Biochemist: The target is a macro domain-containing protein, with this sequence: MYVYKKAKLNIIQGDITKMEVDAVVNAANNTLLGGGGVDGAIHRAGGPTILEQCKKIGGCPTGEARITTAGNMPSKYVIHTVGPVYKDGRKGETKLLYNAYYNSMKLAKEYNLKTIAFPAISTGVYNYPKLEAGQIATKAVMDFIDKEDYIEEVNFVLFSEDNYLLYKKILDEKLNELE

The starting design is a 94-residue minibinder: MSKEEILESLIKKFAENPSLEIAKEIYDFALENEIEHFVQIDDIIEKYFPDFEAQEKFVDALVEYADEKYDDPEKKILAYGLKELVEYFKVFSQ

Predicted complex (target, then binder):
């Protein structure tokens, strides 16, 4: 467990669909109609009401976020955000991934939500390099907390041990720096 | 028959007699008809594949074919996405 200003930052290796938080963030695609990996897991765990809401929304541009209820999951909401497909790092991928995290935090505040869980956005089939993605994710979350003292708890919920250990290294370095 | 009913019929055929040739038929049909609705495909997977070994056999065949056929990572998203989904549930169901 880490503390940044008044917010708790947790790194968890586990199943994001079981998180008892105000919002679970979904690594969605532009259609919002489901996908593989975490996206598929969220739709299966939450049931059909999530897809029904997503159909009414009608899609989401890369870097933006949209919100639905969480169906049968213990969270209250799902925030669907779209990270970039990684090409060579020269197609604006850094900004788009940053925006996916930042806009998810912003939407959570807009809905008066205080606890949030993130997967590792874009690091599956979208092929974002894990170290770079983790640095962007933690920076975007910390930048939001710097500007808006509202979110009480941010959980980085990671499927794999290597991503878990990587996020620990990143936060150790960012929060244990002397200065 | 609808595109979704044809796709379901092809996936059922794979479940009854797994082969790379049937995986090819499924994958090409899904891409040609823009059937990338993961929720519906996941429902079909649950319906016809009773355990994770059977599900892994199916998604591994799709990945093998997609890797053989396509260089474009975007044309492989369906196969790798389904593989990640099956792996997710296998890991957390135990």
């Amino acid at each position: 467990m880490y503390v940044y200003k008044k917010a708790k930052l947790n790194i968890i290796q586990g199943d994001i669909t079981k998180m008892e938080v105000d919002a679970v963030v979904n690594a969605a695609n532009n259609t919002l109609l489901g996908g593989g990996g975490v996206d598929g897991a969220i739709h299966r765990a939450g049931g059909p009401t999530i897809l029904e809401q997503c159909k009414k929304i009608g899609g989401c541009p890369t870097g933006e976020a949209r919100i639905t209820t969480a169906g049968n999951m213990p969270s209250k909401y799902v925030i669907h955000t779209v990270g970039p497909v990684y090409k060579d790092g020269r197609k604006g991928e850094t900004k788009l991934l940053y925006n996916a995290y930042y806009n998810s935090m912003k939407l959570a505040k807009e809905y008066n939500l205080k606890t949030i869980a993130f997967p590792a956005i874009s690091t599956g089939v979208y092929n974002y390099p894990k170290l770079e993605a983790g640095q962007i994710a933690t920076k975007a979350v910390m930048d939001f907390i710097d500007k808006e003292d509202y979110i009480e708890e941010v959980n980085f919920v990671l499927f794999s041990e290597d991503n878990y250990l990587l996020y620990k290294k990143i936060l150790d370095e960012k929060l244990n720096e002397l200065e | 028959m609808s595109k979704e009913e044809i796709l379901e019929s092809l996936i059922k055929k794979f479940a009854e007699n797994p082969s790379l040739e049937i995986a090819k038929e499924i994958y090409d049909f899904a891409l040609e008809n823009e059937i990338e609705h993961f929720v519906q495909i996941d429902d079909i997977i649950e319906k016809y594949f009773p355990d994770f070994e059977a599900q892994e056999k199916f998604v591994d065949a799709l990945v093998e074919y997609a890797d053989e056929k396509y260089d474009d990572p975007e044309k492989k998203i369906l196969a790798y996405g389904l593989k990640e989904l099956v792996e997710y549930f296998k890991v957390f169901s135990q």

Where do they meet?

Structural biologist: Around the target's glycine-rich loop, G34 to G37, and the following helix, which carries A41 and R44. Other target loops contribute D15, K87, V125 and F159. The binder presents mainly helix 6, alongside helices 3 and 4. All structures here are predicted, and outcomes come from scoring their interfaces, not from measurement.

Biochemist: What does F38D+Y80F+F92L do to the starting design?

Structural biologist: It is inferior by the score. In helix 3, binder F38 lies against the target's glycine-rich loop, which aspartate only grazes. In helix 6, F80 still meets target V125, but L92 loses the phenylalanine's contact with target F159. Either loss could matter, and the starting design remains the parent.

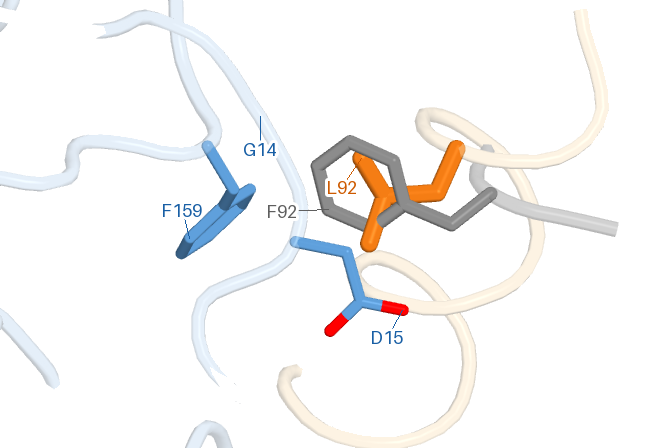
Binder F92L beside target G14, D15 and F159, with the old side chain gray, the new one orange and target residues blue. Here and below, any dashes link polar atoms that lie close in one sampled model; the text counts only contacts that most of the models share.

Biochemist: And Q40L+I41N+E46D?

Structural biologist: This variant is predicted to bind more tightly and becomes the parent. Binder Q40 has no stable partner, whereas L40 rests on target G35 and G36, plausibly because glycines leave backbone open to a nonpolar side chain. Binder N41, in a loop, makes no lasting contact, and the shorter D46 keeps the salt bridge to target R44. Meanwhile binder F38 leaves the glycines, and binder H37 and E74 reach target L33 and V85, respectively. No single mutation can take the credit.

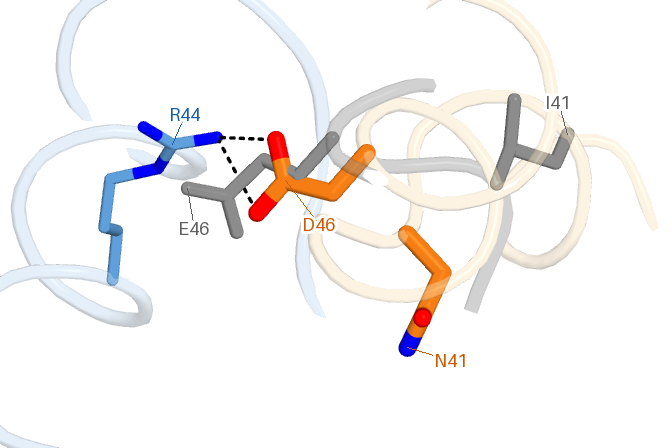
Binder E46D and I41N, shown with target R44.

Biochemist: How does E74R+F92I fare?

Structural biologist: It is far inferior by the score. Arginine at 74, in helix 6, removes the salt bridge to target K87, while I92 keeps target D15 but loses G14 and F159. Binder D42 also parts from target R44. A new hydrogen bond from binder N41 to the backbone of target L33 apparently cannot compensate.

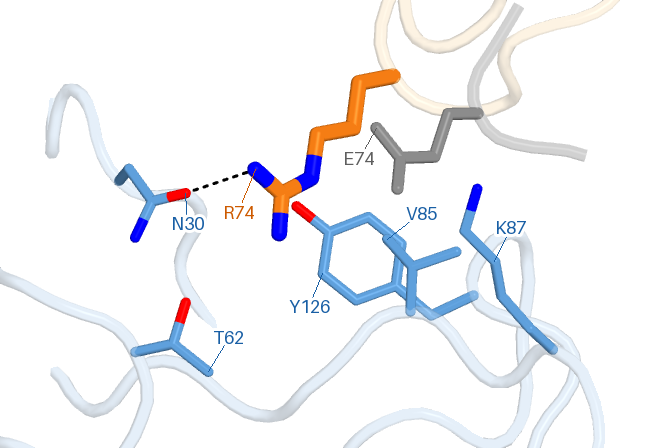
Binder E74R among target N30, T62, V85, K87 and Y126.

Biochemist: What about L85A+Y88H+F89H?

Structural biologist: Predicted binding is far weaker, and the binder cannot be placed reliably. In the parent, these helix 6 residues cover the middle of the site. L85 lies on target G36, G37 and G40, and F89 on target A41 and R44. Y88 nestles against target V38, A41 and F159 while hydrogen bonding to D15 and the backbone of I16. Smaller or more polar replacements probably give up much of that fit.

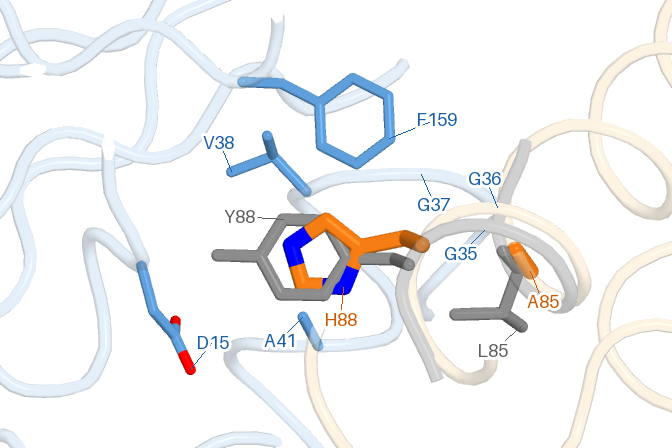
Binder Y88H and L85A with target D15, G35 to V38, A41 and F159.

Biochemist: And G81H+L85F, on the same helix?

Structural biologist: By the score it is far inferior, again without a trustworthy arrangement. The parent's G81 makes a backbone-to-backbone hydrogen bond with target G37, which requires a close approach. Adding a side chain there and enlarging L85 one turn away may crowd the target's loop.

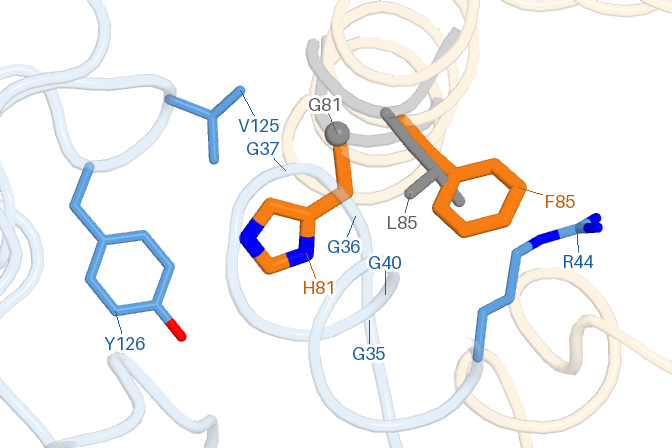
Binder L85F and G81H with target G35 to G37, G40, R44, V125 and Y126.

Biochemist: What happens with E84Q+L85M+F92Y?

Structural biologist: It is about level by the score, so the parent stays. Binder Y92 keeps the ring's contacts and adds a hydrogen bond to the backbone of target G14. However, Q84 loses the glutamate's hydrogen bond to the backbone of target V125, and M85 loses target G37. Gains and losses may cancel.

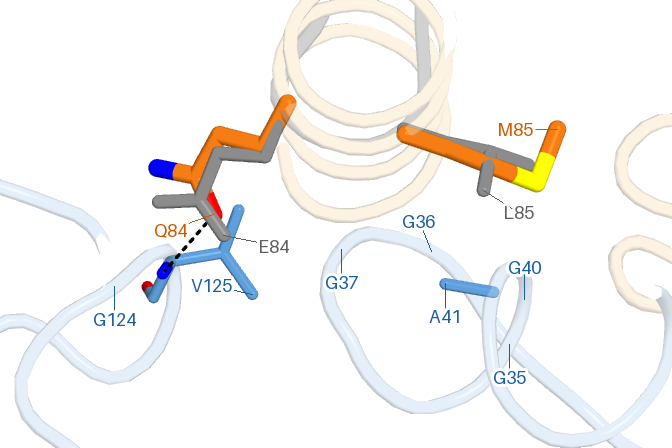
Binder L85M and E84Q near target G35 to G37, G40, A41, G124 and V125.

Biochemist: And F89L alone?

Structural biologist: It is predicted to bind more tightly and is carried forward. Binder F89 touches target A41 and R44, whereas leucine touches only R44, and binder D42 loses its salt bridge to that arginine. These contacts don't explain the gain, though a smaller hydrophobic side chain might sit more easily against the target's helix.

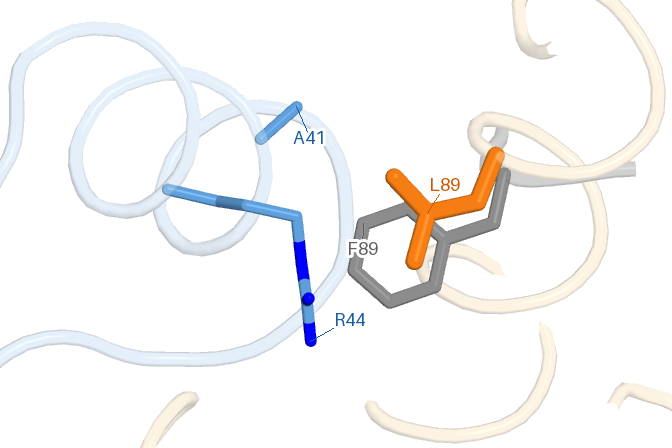
Binder F89L beside target A41 and R44.

Biochemist: What does E74R do by itself?

Structural biologist: That variant is predicted to bind far more weakly. Arginine still touches target V85, but the salt bridge to target K87 gives way to two neighboring positive charges. Here the mutation is isolated, and exchanging attraction for repulsion is the likely cause.

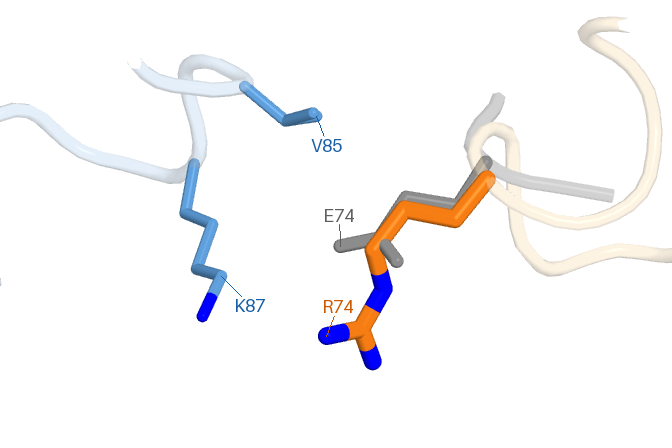
Binder E74R beside target V85 and K87.

Biochemist: How about H37L+N41L+I77A?

Structural biologist: It comes out far inferior by the score. Binder L37 loses the histidine's contact with target L33, and L41 finds no stable partner. In helix 6, I77 lies against target V125 and Y126, while alanine scarcely reaches V125. Binder L40 also comes off the glycine-rich loop, so the cost may be spread across several places.

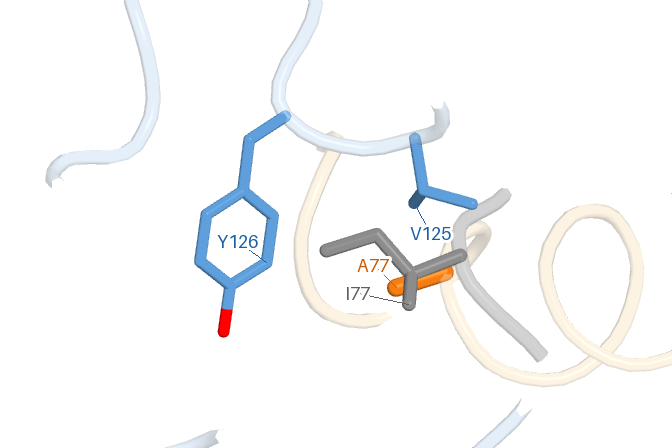
Binder I77A beside target V125 and Y126.

Biochemist: And E84A?

Structural biologist: Predicted binding is essentially unchanged, and the parent is kept. Binder E84 lies against target G124 and V125 and hydrogen bonds to the latter's backbone, while alanine only brushes target G37 and V125. Perhaps that bond only just repays the cost of stripping water from a charged group.

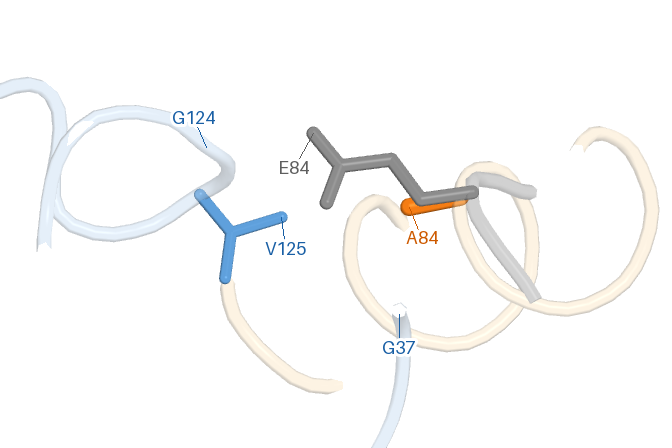
Binder E84A with target G37, G124 and V125.

Biochemist: What comes of D42E+F92E?

Structural biologist: Much weaker predicted binding, with no dependable placement. In the parent, D42 in helix 4 touches target R44, and F92 covers target G14, D15 and F159. Glutamate at 92 would remove the ring and bring negative charge near target D15. That seems the likelier problem, though the longer acid at 42 could contribute.

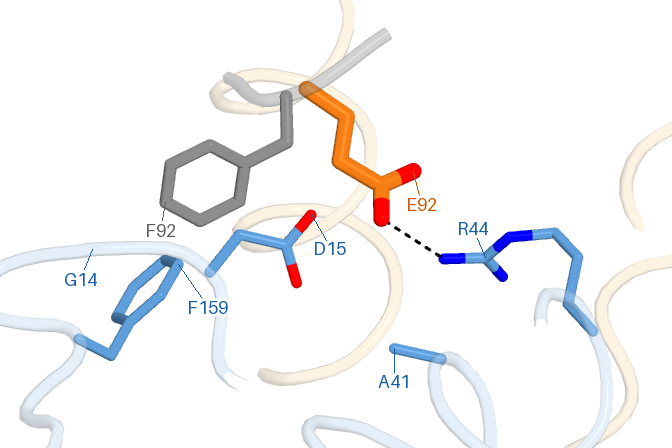
Binder F92E with target G14, D15, A41, R44 and F159.

Biochemist: And D72G+E84Q?

Structural biologist: This pair is far inferior by the score. Binder D72, in a loop, grazes target K87, and glycine does not. Binder E74 keeps its salt bridge to that lysine but fits less closely against it. Q84 still touches target G124 and V125, without the hydrogen bond. Since other variants tolerate losing that bond, suspicion falls on D72G, perhaps through a looser loop, but it is not isolated.

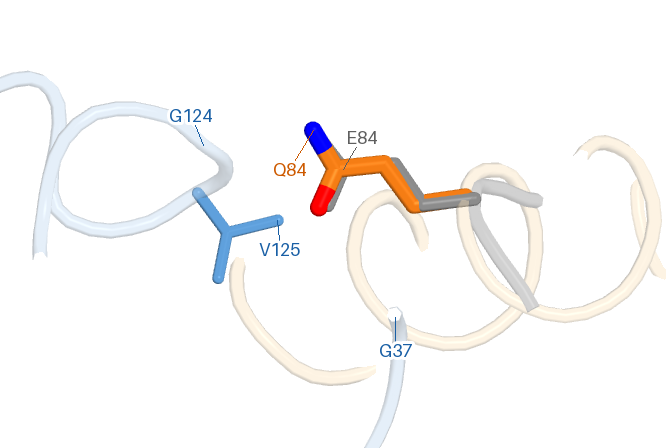
Binder E84Q with target G37, G124 and V125.

Biochemist: What about E74Q+Y80H+L82E?

Structural biologist: It is expected to bind far more weakly, and its position on the target is uncertain. Neutral Q74 cannot form the salt bridge to target K87, H80 replaces a tyrosine resting on target V125, and E82 puts a charge where leucine skims target G36. Any of these might unsettle helix 6.

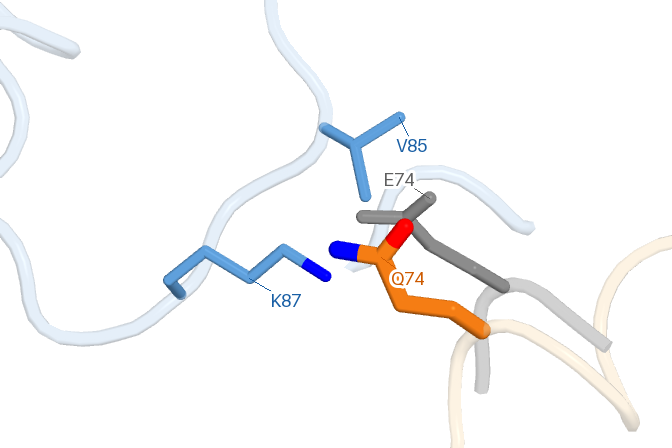
Binder E74Q with target V85 and K87, the variant laid onto the parent's pose.

Biochemist: And D42S+E84A?

Structural biologist: It is superior by the score and becomes the parent. Binder S42 touches target R44, as the aspartate does. A84 gives up target G124 and V125, and binder I77 also loses V125. Because E84A alone is neutral in the same parent, D42S appears to make the difference, at least alongside alanine. The contacts don't reveal why.

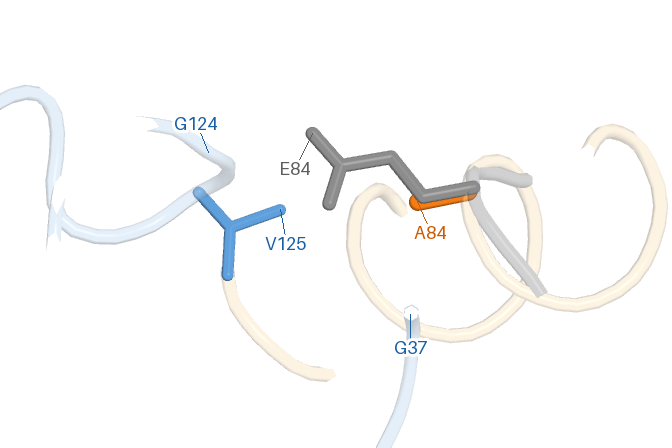
Binder E84A near target G37, G124 and V125.

Biochemist: What does H37I do?

Structural biologist: It is predicted to bind much more weakly. Binder H37 leans on target L33, whereas isoleucine holds no consistent contact. Binder L40 also loses target G35, and binder Y80 loses target V125. Leucine at 37 misses L33 too, suggesting that histidine's flat, polar ring offers something these aliphatic side chains lack.

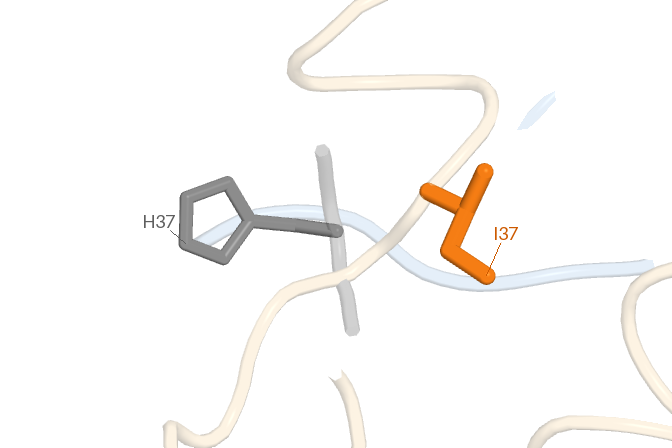
Binder H37I, with the parent laid onto the new pose and no target residue close enough to draw.

Biochemist: Which design is best overall?

Structural biologist: The one carrying Q40L+I41N+D42S+E46D+E84A+F89L. It is predicted to bind far more tightly than the start, with a confidently modelled interface. Its sequence is: MSKEEILESLIKKFAENPSLEIAKEIYDFALENEIEHFVLNSDIIDKYFPDFEAQEKFVDALVEYADEKYDDPEKKILAYGLKALVEYLKVFSQ

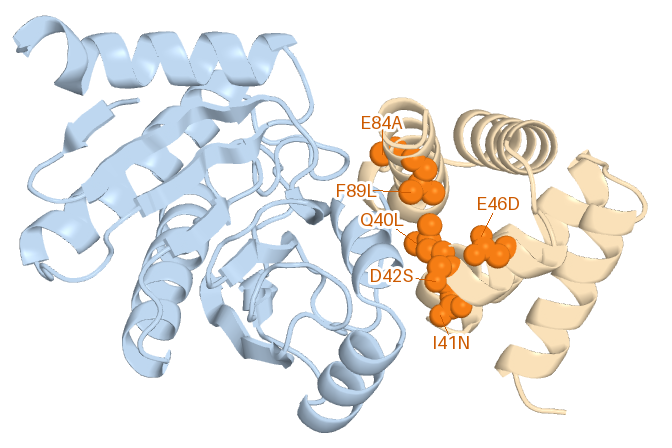
The whole final complex, with the target pale blue, the binder pale orange and side chains that differ from the start as orange spheres.

Biochemist: So what does this target want from a binder?

Structural biologist: The predictions favor a helix lying close against the glycine-rich loop, with glycine at binder position 81 and a medium-sized hydrophobic residue at 85. They favor aromatic Y88 and F92 by target D15 and F159, leucine over phenylalanine at 89, and an acid at 74 facing target K87. Around that core, binder I77 and Y80 cover target Y126 and V125, binder H37 and L40 meet target L33 and the glycines, and binder S42 and D46 flank target R44. Position 84 can be small.

The clearest things to avoid are arginine at 74 and isoleucine at 37. With less certainty, because those mutations come in groups, the predictions also disfavor bulk at 81, alanine at 77 or 85, glycine at 72, and a nonaromatic residue at 92.